# Nanobody design against the KH domain of GTPase Era

The target is the KH type-2 domain of GTPase Era from Caulobacter vibrioides.

Target sequence: VHEELPYAATVETTAFEERKDGSVRIEQTILVEREGQRVIVIGKGGQTLKWIGQASREELCDILDRKVHLFLHVKVKE

Starting nanobody, numbered sequentially along the chain: QLQLVETGGGLVKPGGSLRLSCVVSGFTISDYYMAWVRQAPGKELEWVSTIDGERGTTYYEDSVRGRFTISTDNAKNTLYLQMSSLKPEDTAVYYCARLPLRVNVDDEGDDPWGQGTQVTVSS

This is the structural model for those sequences.
């Protein structure tokens, strides 16, 4: 995940909640400094962001030993 | 079904102008960030411009700032790129894209871009 992001990017977890079935819902926001960086993170057809998300979800599943439902935002830092 | 259709490309001399259009169906452009992205032959994709559909805030890549203007017509659900002072280095296929605000990683669906419209700037 880190190697796919610009050096200036910051990742925040913006929601973490346990669901009734034992899985975890996680929202994360990737903050970038410029719009061009946001478009790069998203990539053609959203594919880069999807790959980042899939890798992050797998890491989180391994760390938490639970099923993870991951949602990502990419925002430009104001 | 999401659909983005770019039109307005063509052959133009240096210094000329073109207006690209992207007619969108399946979603409301004012709810999303919308962008123009281009790809010249043999080069990687290059971001051109973005508009925040909700707020109207615009963003431009440095090389097009002052020459290109991104805009929307929400009544027609259409995105525009007004290009002026065109240069040979602007030659590329231009794509209209919806940029996701929030991605559910479990969702297998794609966020499609359009098929593109060719802009050629040559003497």

Every structure and effect described here is predicted by computation rather than measured.

## Trial 1

Is the P100A variant predicted to bind the target worse? Yes, worse, so the starting design remains the incumbent. Pro100, in the binder's CDR3 loop, rests against target Ile42, whereas the alanine variant has no reliably modelled complex. Proline probably supplies both a nonpolar surface and a backbone restraint that alanine cannot match.

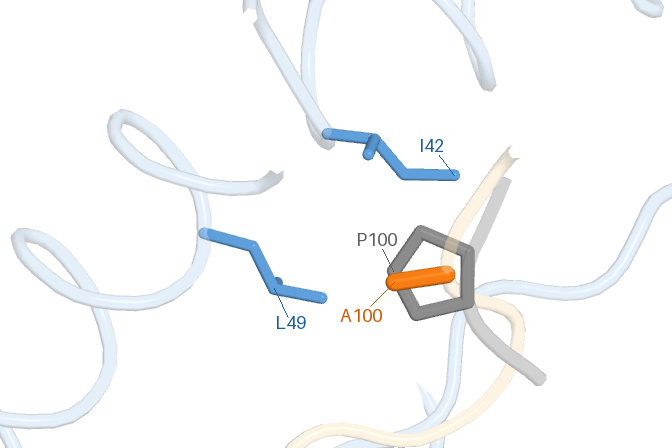
P100A is shown near target Ile42 and Leu49, with the old side chain gray, the new one orange and target residues blue. Dashes in these pictures mark polar contacts in a single prediction; the text goes by what most predictions agree on, which may be fewer bonds.

## Trial 2

What does V105Y do to the binder's predicted affinity? It lowers it, and the change is dropped. CDR3 Val105 nestles among target Gly53, Gln54, Arg57, Leu70 and Leu72, and shares a backbone hydrogen bond with Leu70. With tyrosine, the binder's placement becomes uncertain. The ring may be too large for this pocket between helix and strand.

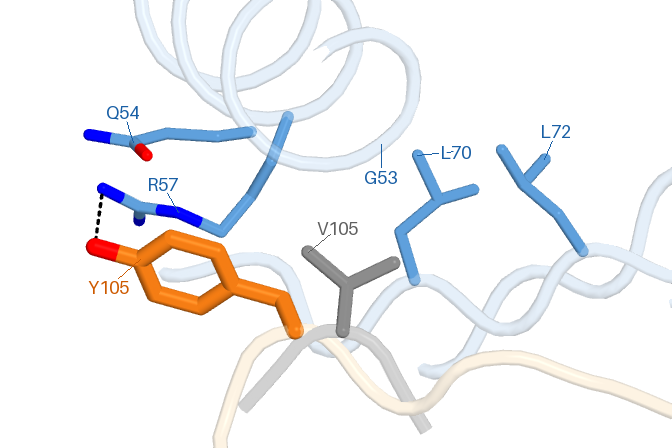
V105Y is shown with target Gly53, Gln54, Arg57, Leu70 and Leu72.

## Trial 3

True or false: T50H is expected to make the nanobody a weaker binder. True, so the incumbent stays. Thr50, in CDR2, touches target Glu35 and hydrogen-bonds to it. Histidine can also form hydrogen bonds, but its ring may not fit where the small threonine does. The variant's structure is too uncertain to confirm this.

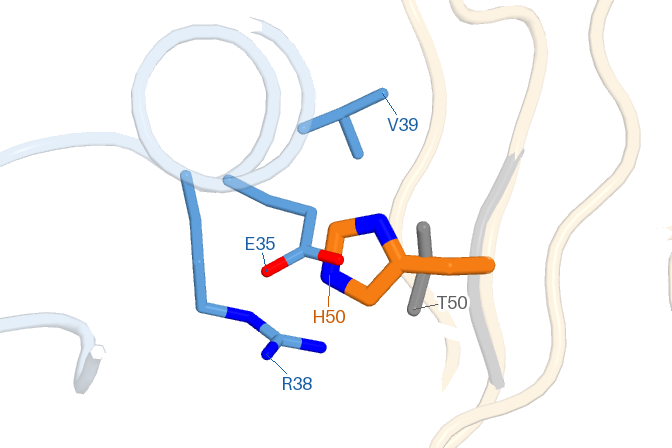
T50H is shown with target Glu35, Arg38 and Val39, with the variant laid onto the earlier design's pose.

## Trial 4

Does D106S impair predicted binding? Yes, and the change is set aside. CDR3 Asp106 forms a salt bridge with target Arg57 and a hydrogen bond with target His69. Serine is shorter and uncharged, so the loss of charge pairing is a likely cause, although no dependable binding arrangement emerges for this variant.

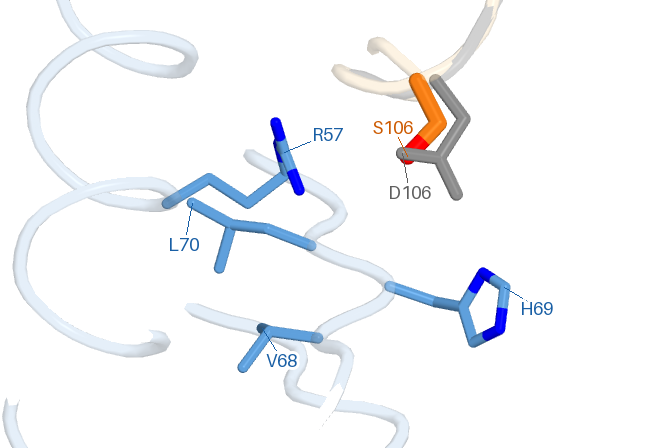
D106S is shown with target Arg57, Val68, His69 and Leu70.

## Trial 5

Is the V103I variant expected to bind worse? No, better, and it becomes the incumbent. CDR3 Val103 touches target Leu49 and shares a backbone hydrogen bond with target Leu72. Isoleucine keeps both and also packs against Leu72, suggesting that its extra carbon fills spare hydrophobic space. The gain comes even though binder Leu99 loses contact with target Arg38.

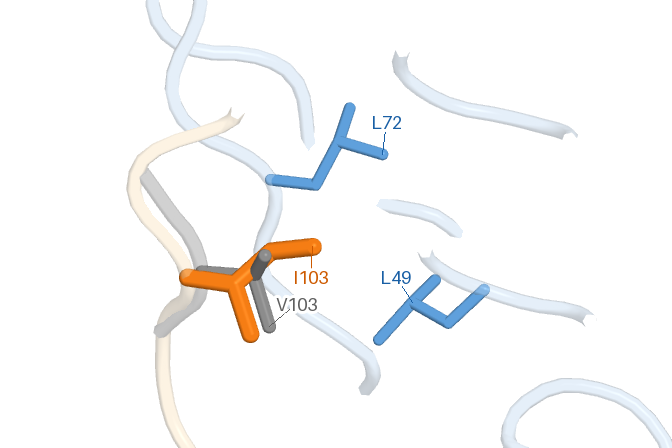
V103I is shown with target Leu49 and Leu72.

## Trial 6

What does D106M do to modelled affinity? It lowers it, so the binder keeps Asp106. Methionine lies against target Arg57 but forms neither the salt bridge to it nor the hydrogen bond to target His69. New contacts from binder Leu99 and Pro100 to target Arg38 apparently cannot make up for those polar bonds.

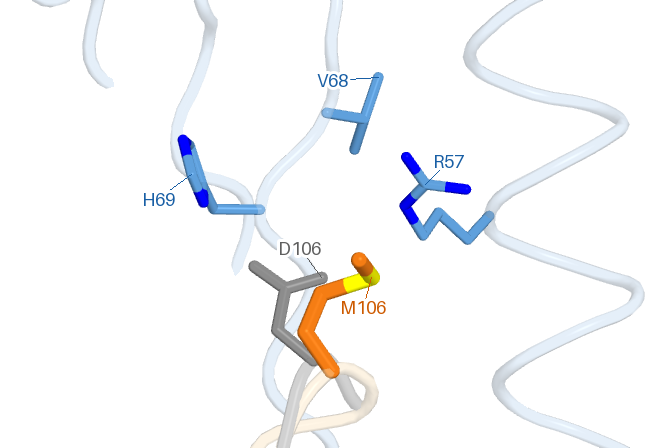
D106M is shown with target Arg57, Val68 and His69.

## Trial 7

True or false: L99F+I103A weakens predicted binding. True, by a large margin, and neither change is kept. In the incumbent's CDR3, Leu99 covers target Val39 and Ile42, while Ile103 covers target Leu49 and Leu72. The variant cannot be placed with confidence. Phenylalanine may crowd the first patch and alanine may leave a cavity at the second, but their effects cannot be separated.

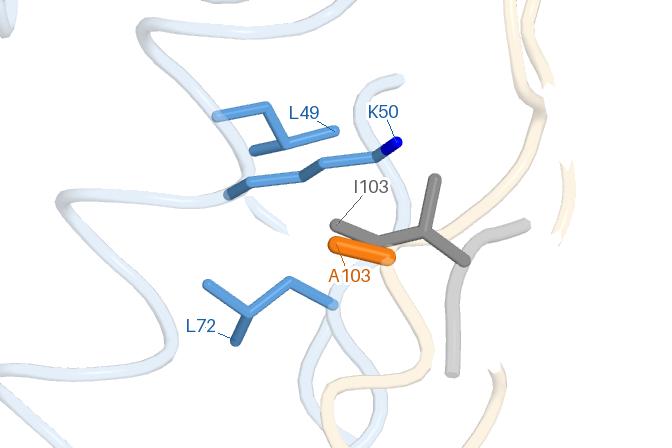
I103A is shown with target Leu49, Lys50 and Leu72.

## Trial 8

Does N104D+D106L impair computed binding? Yes, and the incumbent stands. Binder position 104 touches target Phe71 as either asparagine or aspartate. Leucine at 106 still meets target Arg57 and His69, but without the salt bridge or hydrogen bond, while binder Pro100 gains a backbone hydrogen bond to target Arg38. The result fits the earlier losses on replacing Asp106, though N104D may contribute.

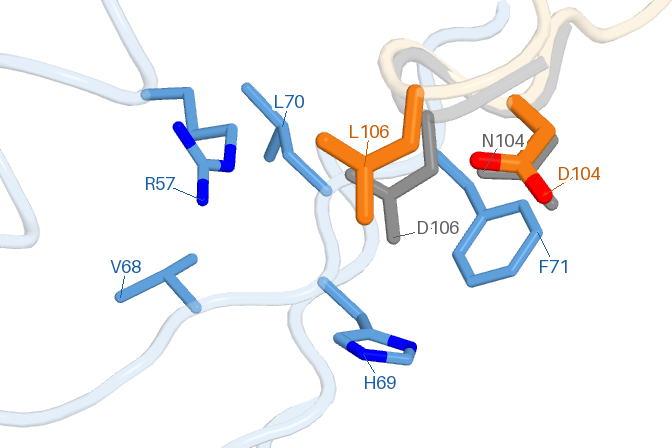
N104D+D106L is shown with target Arg57, Val68, His69, Leu70 and Phe71.

## Trial 9

Is the E108Y+D111E variant predicted to bind worse? No, far better, and both CDR3 changes join V103I in the incumbent. Binder Glu108 has no consistent partner, whereas tyrosine lies against target Gly46, Leu49 and Lys50. Binder Asp111 only grazes target Gly45 and Gly46, whereas glutamate makes a backbone-to-backbone hydrogen bond with Gly45. Target Val39 also exchanges contact with binder Leu99 for framework Val37.

The aromatic ring plausibly buries exposed surface, and the longer acid may settle CDR3 against the target's glycine-rich loop. This trial cannot divide the credit between them.

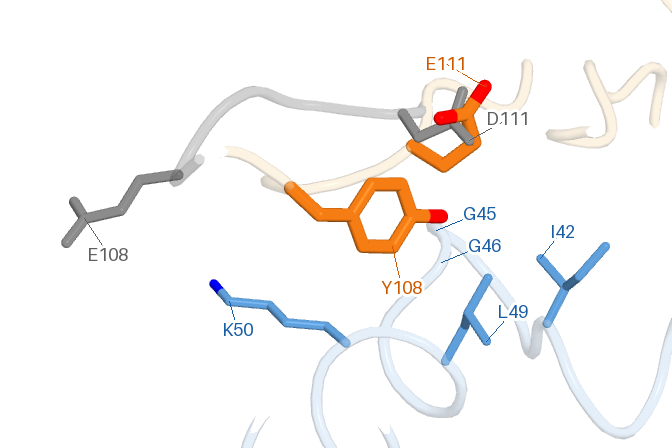
E108Y+D111E is shown with target Ile42, Gly45, Gly46, Leu49 and Lys50, with the old binder laid onto the new pose.

## Trial 10

What does I29L do to predicted affinity? Nothing meaningful, and the incumbent keeps Ile29. Neither isoleucine nor leucine at this CDR1 position makes lasting contact with the target, which probably explains why exchanging these similar side chains matters so little.

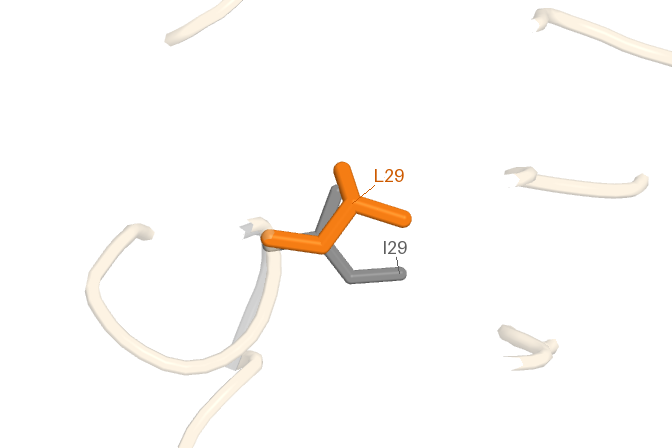
I29L is shown with no target residue close enough to be drawn.

## Trial 11

True or false: L101E makes the nanobody a weaker binder in the prediction. False, it becomes stronger, and the change is carried forward. CDR3 Leu101 only brushes target Arg38, Leu72, His73 and Val74, whereas Glu101 forms a backbone hydrogen bond with the backbone of Val74. Binder Leu99 regains target Arg38 and Val39, and the backbone of binder Pro100 hydrogen-bonds to Arg38.

Because the new bonds use the binder's main chain, glutamate may act indirectly, by favoring a loop shape that follows the target strand.

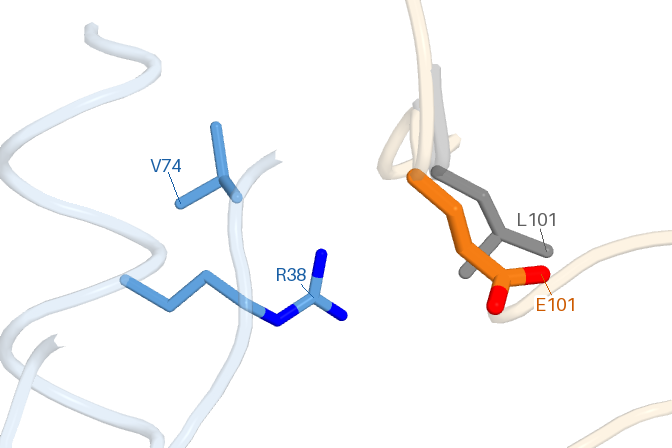
L101E is shown with target Arg38 and Val74.

## Trial 12

Does Y108E+E111D impair modelled binding? Yes, so the incumbent retains Tyr108 and Glu111. Restoring the starting residues reduces the tyrosine's packing to a glancing touch on target Lys50, and position 111 loses its backbone bond to target Gly45. The hydrogen bond from binder Asp110 to target Gln47 also disappears, although the backbone of binder Val105 gains one to target Arg57. The pair therefore still appears useful with Glu101 present.

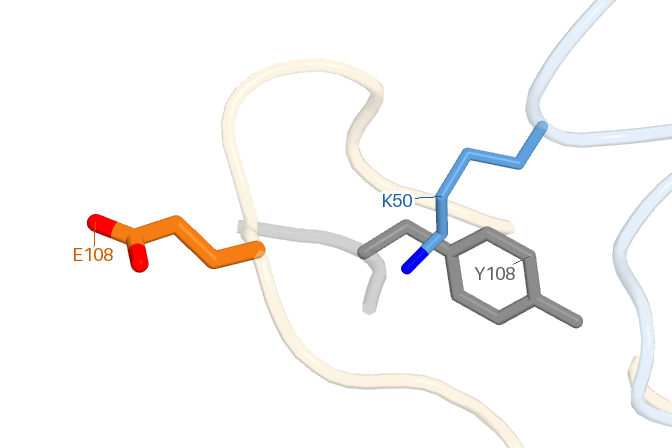
Y108E is shown with target Lys50, with the old binder laid onto the new pose.

## Trial 13

Is the V105I variant expected to bind worse? Yes, and valine stays. Isoleucine preserves valine's pocket contacts and adds a backbone hydrogen bond to target Arg57, while framework Val37 parts from target Val39. These contacts do not clearly explain the decline. Even one extra carbon may shift how the binder sits.

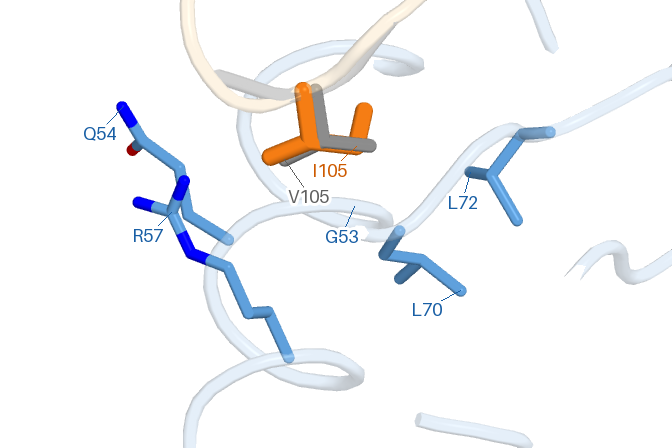
V105I is shown with target Gly53, Gln54, Arg57, Leu70 and Leu72.

## Trial 14

What does N104V+V105E do to computed affinity? It lowers it sharply, and both changes are discarded. In the incumbent, Asn104 leans on target Phe71 and Val105 fills the pocket beside target Leu70 and Leu72. The variant yields no trustworthy complex. A charge in that pocket is a plausible cause, but this pair alone cannot establish it.

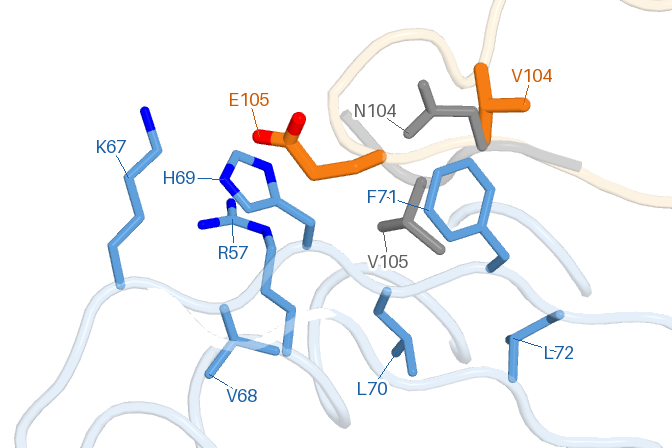
N104V+V105E is shown with target Arg57, Lys67, Val68, His69, Leu70, Phe71 and Leu72.

## Trial 15

True or false: V105E alone weakens predicted binding. True, greatly, and the incumbent is unchanged. The binder again lacks a well-defined position on the target. Burying a carboxylate against target Leu70 and Leu72 is probably costly, even with target Arg57 nearby. This change is enough for a large loss, while the effect of N104V remains unknown.

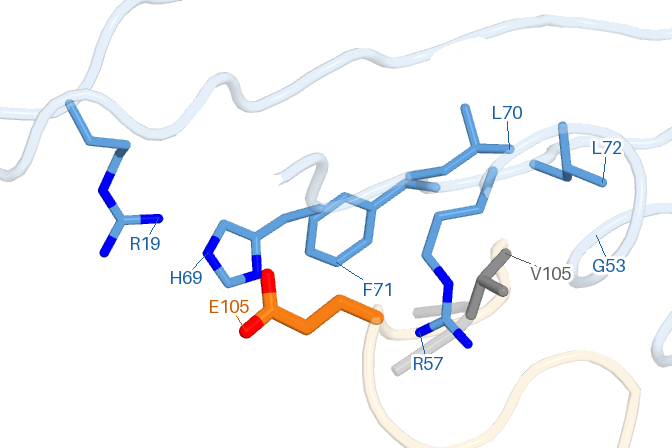
V105E is shown with target Arg19, Gly53, Arg57, His69, Leu70, Phe71 and Leu72.

## Trial 16

Does L99E impair predicted binding? Yes, severely, so the binder keeps Leu99. Leucine contacts target Arg38, Val39 and Ile42. Glutamate forms a salt bridge with Arg38, but it also sits against the two nonpolar residues and near the like charge of target Glu35.

Binder Thr50 loses its hold on Glu35, and binder Leu45 leaves target Lys44, while binder Ala35, Tyr59 and Trp113 gain contacts. Repulsion and charge burial probably outweigh the new salt bridge.

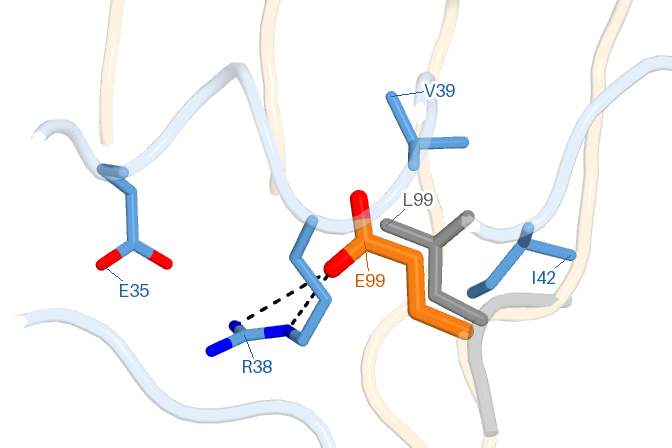
L99E is shown with target Glu35, Arg38, Val39 and Ile42.

## Trial 17

Is the E111N variant predicted to bind worse? Yes, far worse, and it is rejected. Binder Glu111 fits against target Gly45 and Gly46, with a backbone bond to Gly45, while asparagine hardly reaches either. Binder Tyr108 trades target Gly46 for Gln54, and binder Val37 and Leu99 lose target Val39 and Arg38, respectively.

Aspartate and asparagine are both shorter than glutamate and both engage this loop poorly, suggesting that length matters. Losing the charge may add to the cost.

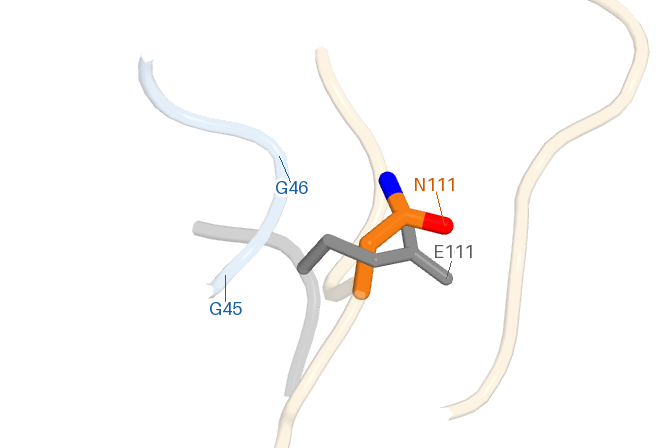
E111N is shown with target Gly45 and Gly46.

## Trial 18

What does V105M do to expected affinity? It lowers it, leaving the incumbent in place. Methionine reaches target Lys50 and gains a backbone hydrogen bond to target Arg57, but gives up valine's packing against Arg57 and Leu72. Binder Tyr108 loses target Gly46 and Leu49, and binder Asp110 loses its bond to target Gln47. The longer chain seems to fit the pocket poorly and disturb the neighboring stretch of CDR3.

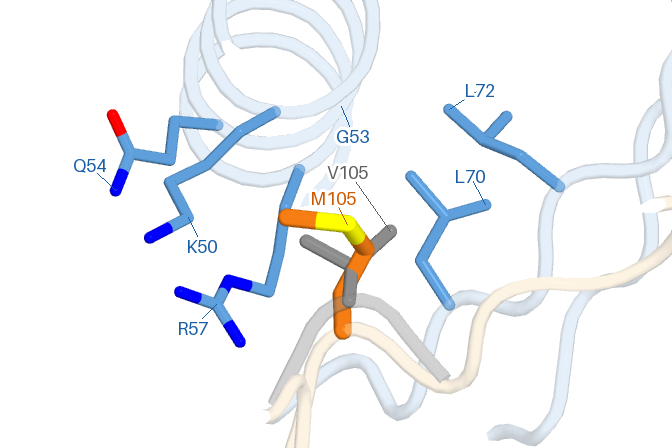
V105M is shown with target Lys50, Gly53, Gln54, Arg57, Leu70 and Leu72.

## What the target wants from a binder

The best design overall carries V103I+E108Y+D111E+L101E. It has a confidently modelled interface and is predicted to bind far better than the starting nanobody.

Final sequence: QLQLVETGGGLVKPGGSLRLSCVVSGFTISDYYMAWVRQAPGKELEWVSTIDGERGTTYYEDSVRGRFTISTDNAKNTLYLQMSSLKPEDTAVYYCARLPERINVDDYGDEPWGQGTQVTVSS

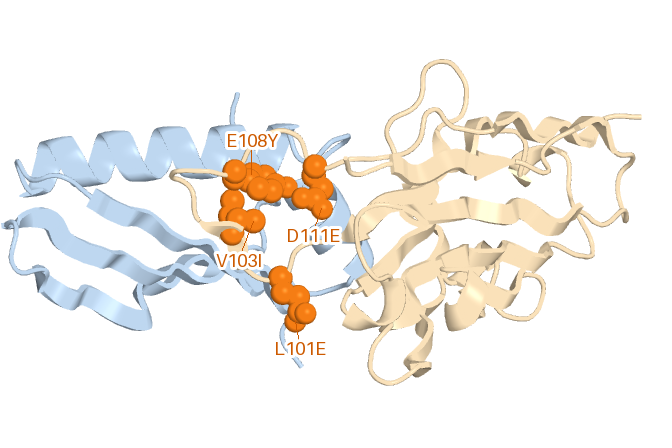
The whole final complex is shown with the target pale blue, the binder pale orange and side chains that differ from the start as orange spheres.

The predictions favor a CDR3 whose backbone pairs with the target strand, with binder positions 101, 103 and 105 bonding to target Val74, Leu72 and Leu70. They also favor closely sized nonpolar side chains: Leu99 and Pro100 over target Ile42, isoleucine at 103 against target Leu49 and Leu72, and valine in the pocket at 105.

Around this core, they favor glutamate at 101, aspartate at 106 facing target Arg57 and His69, and Tyr108 together with Glu111 along the target's glycine-rich loop. Threonine is preferred to histidine at 50, beside target Glu35. Binder Arg102 pairs with target Glu27, and framework residues including Trp47 and Trp113 extend the interface, though no trial tests alternatives there.

The predictions disfavor larger side chains at 105, a negative charge at 99 or 105, removal of the proline at 100 or the acid at 106, and asparagine at 111.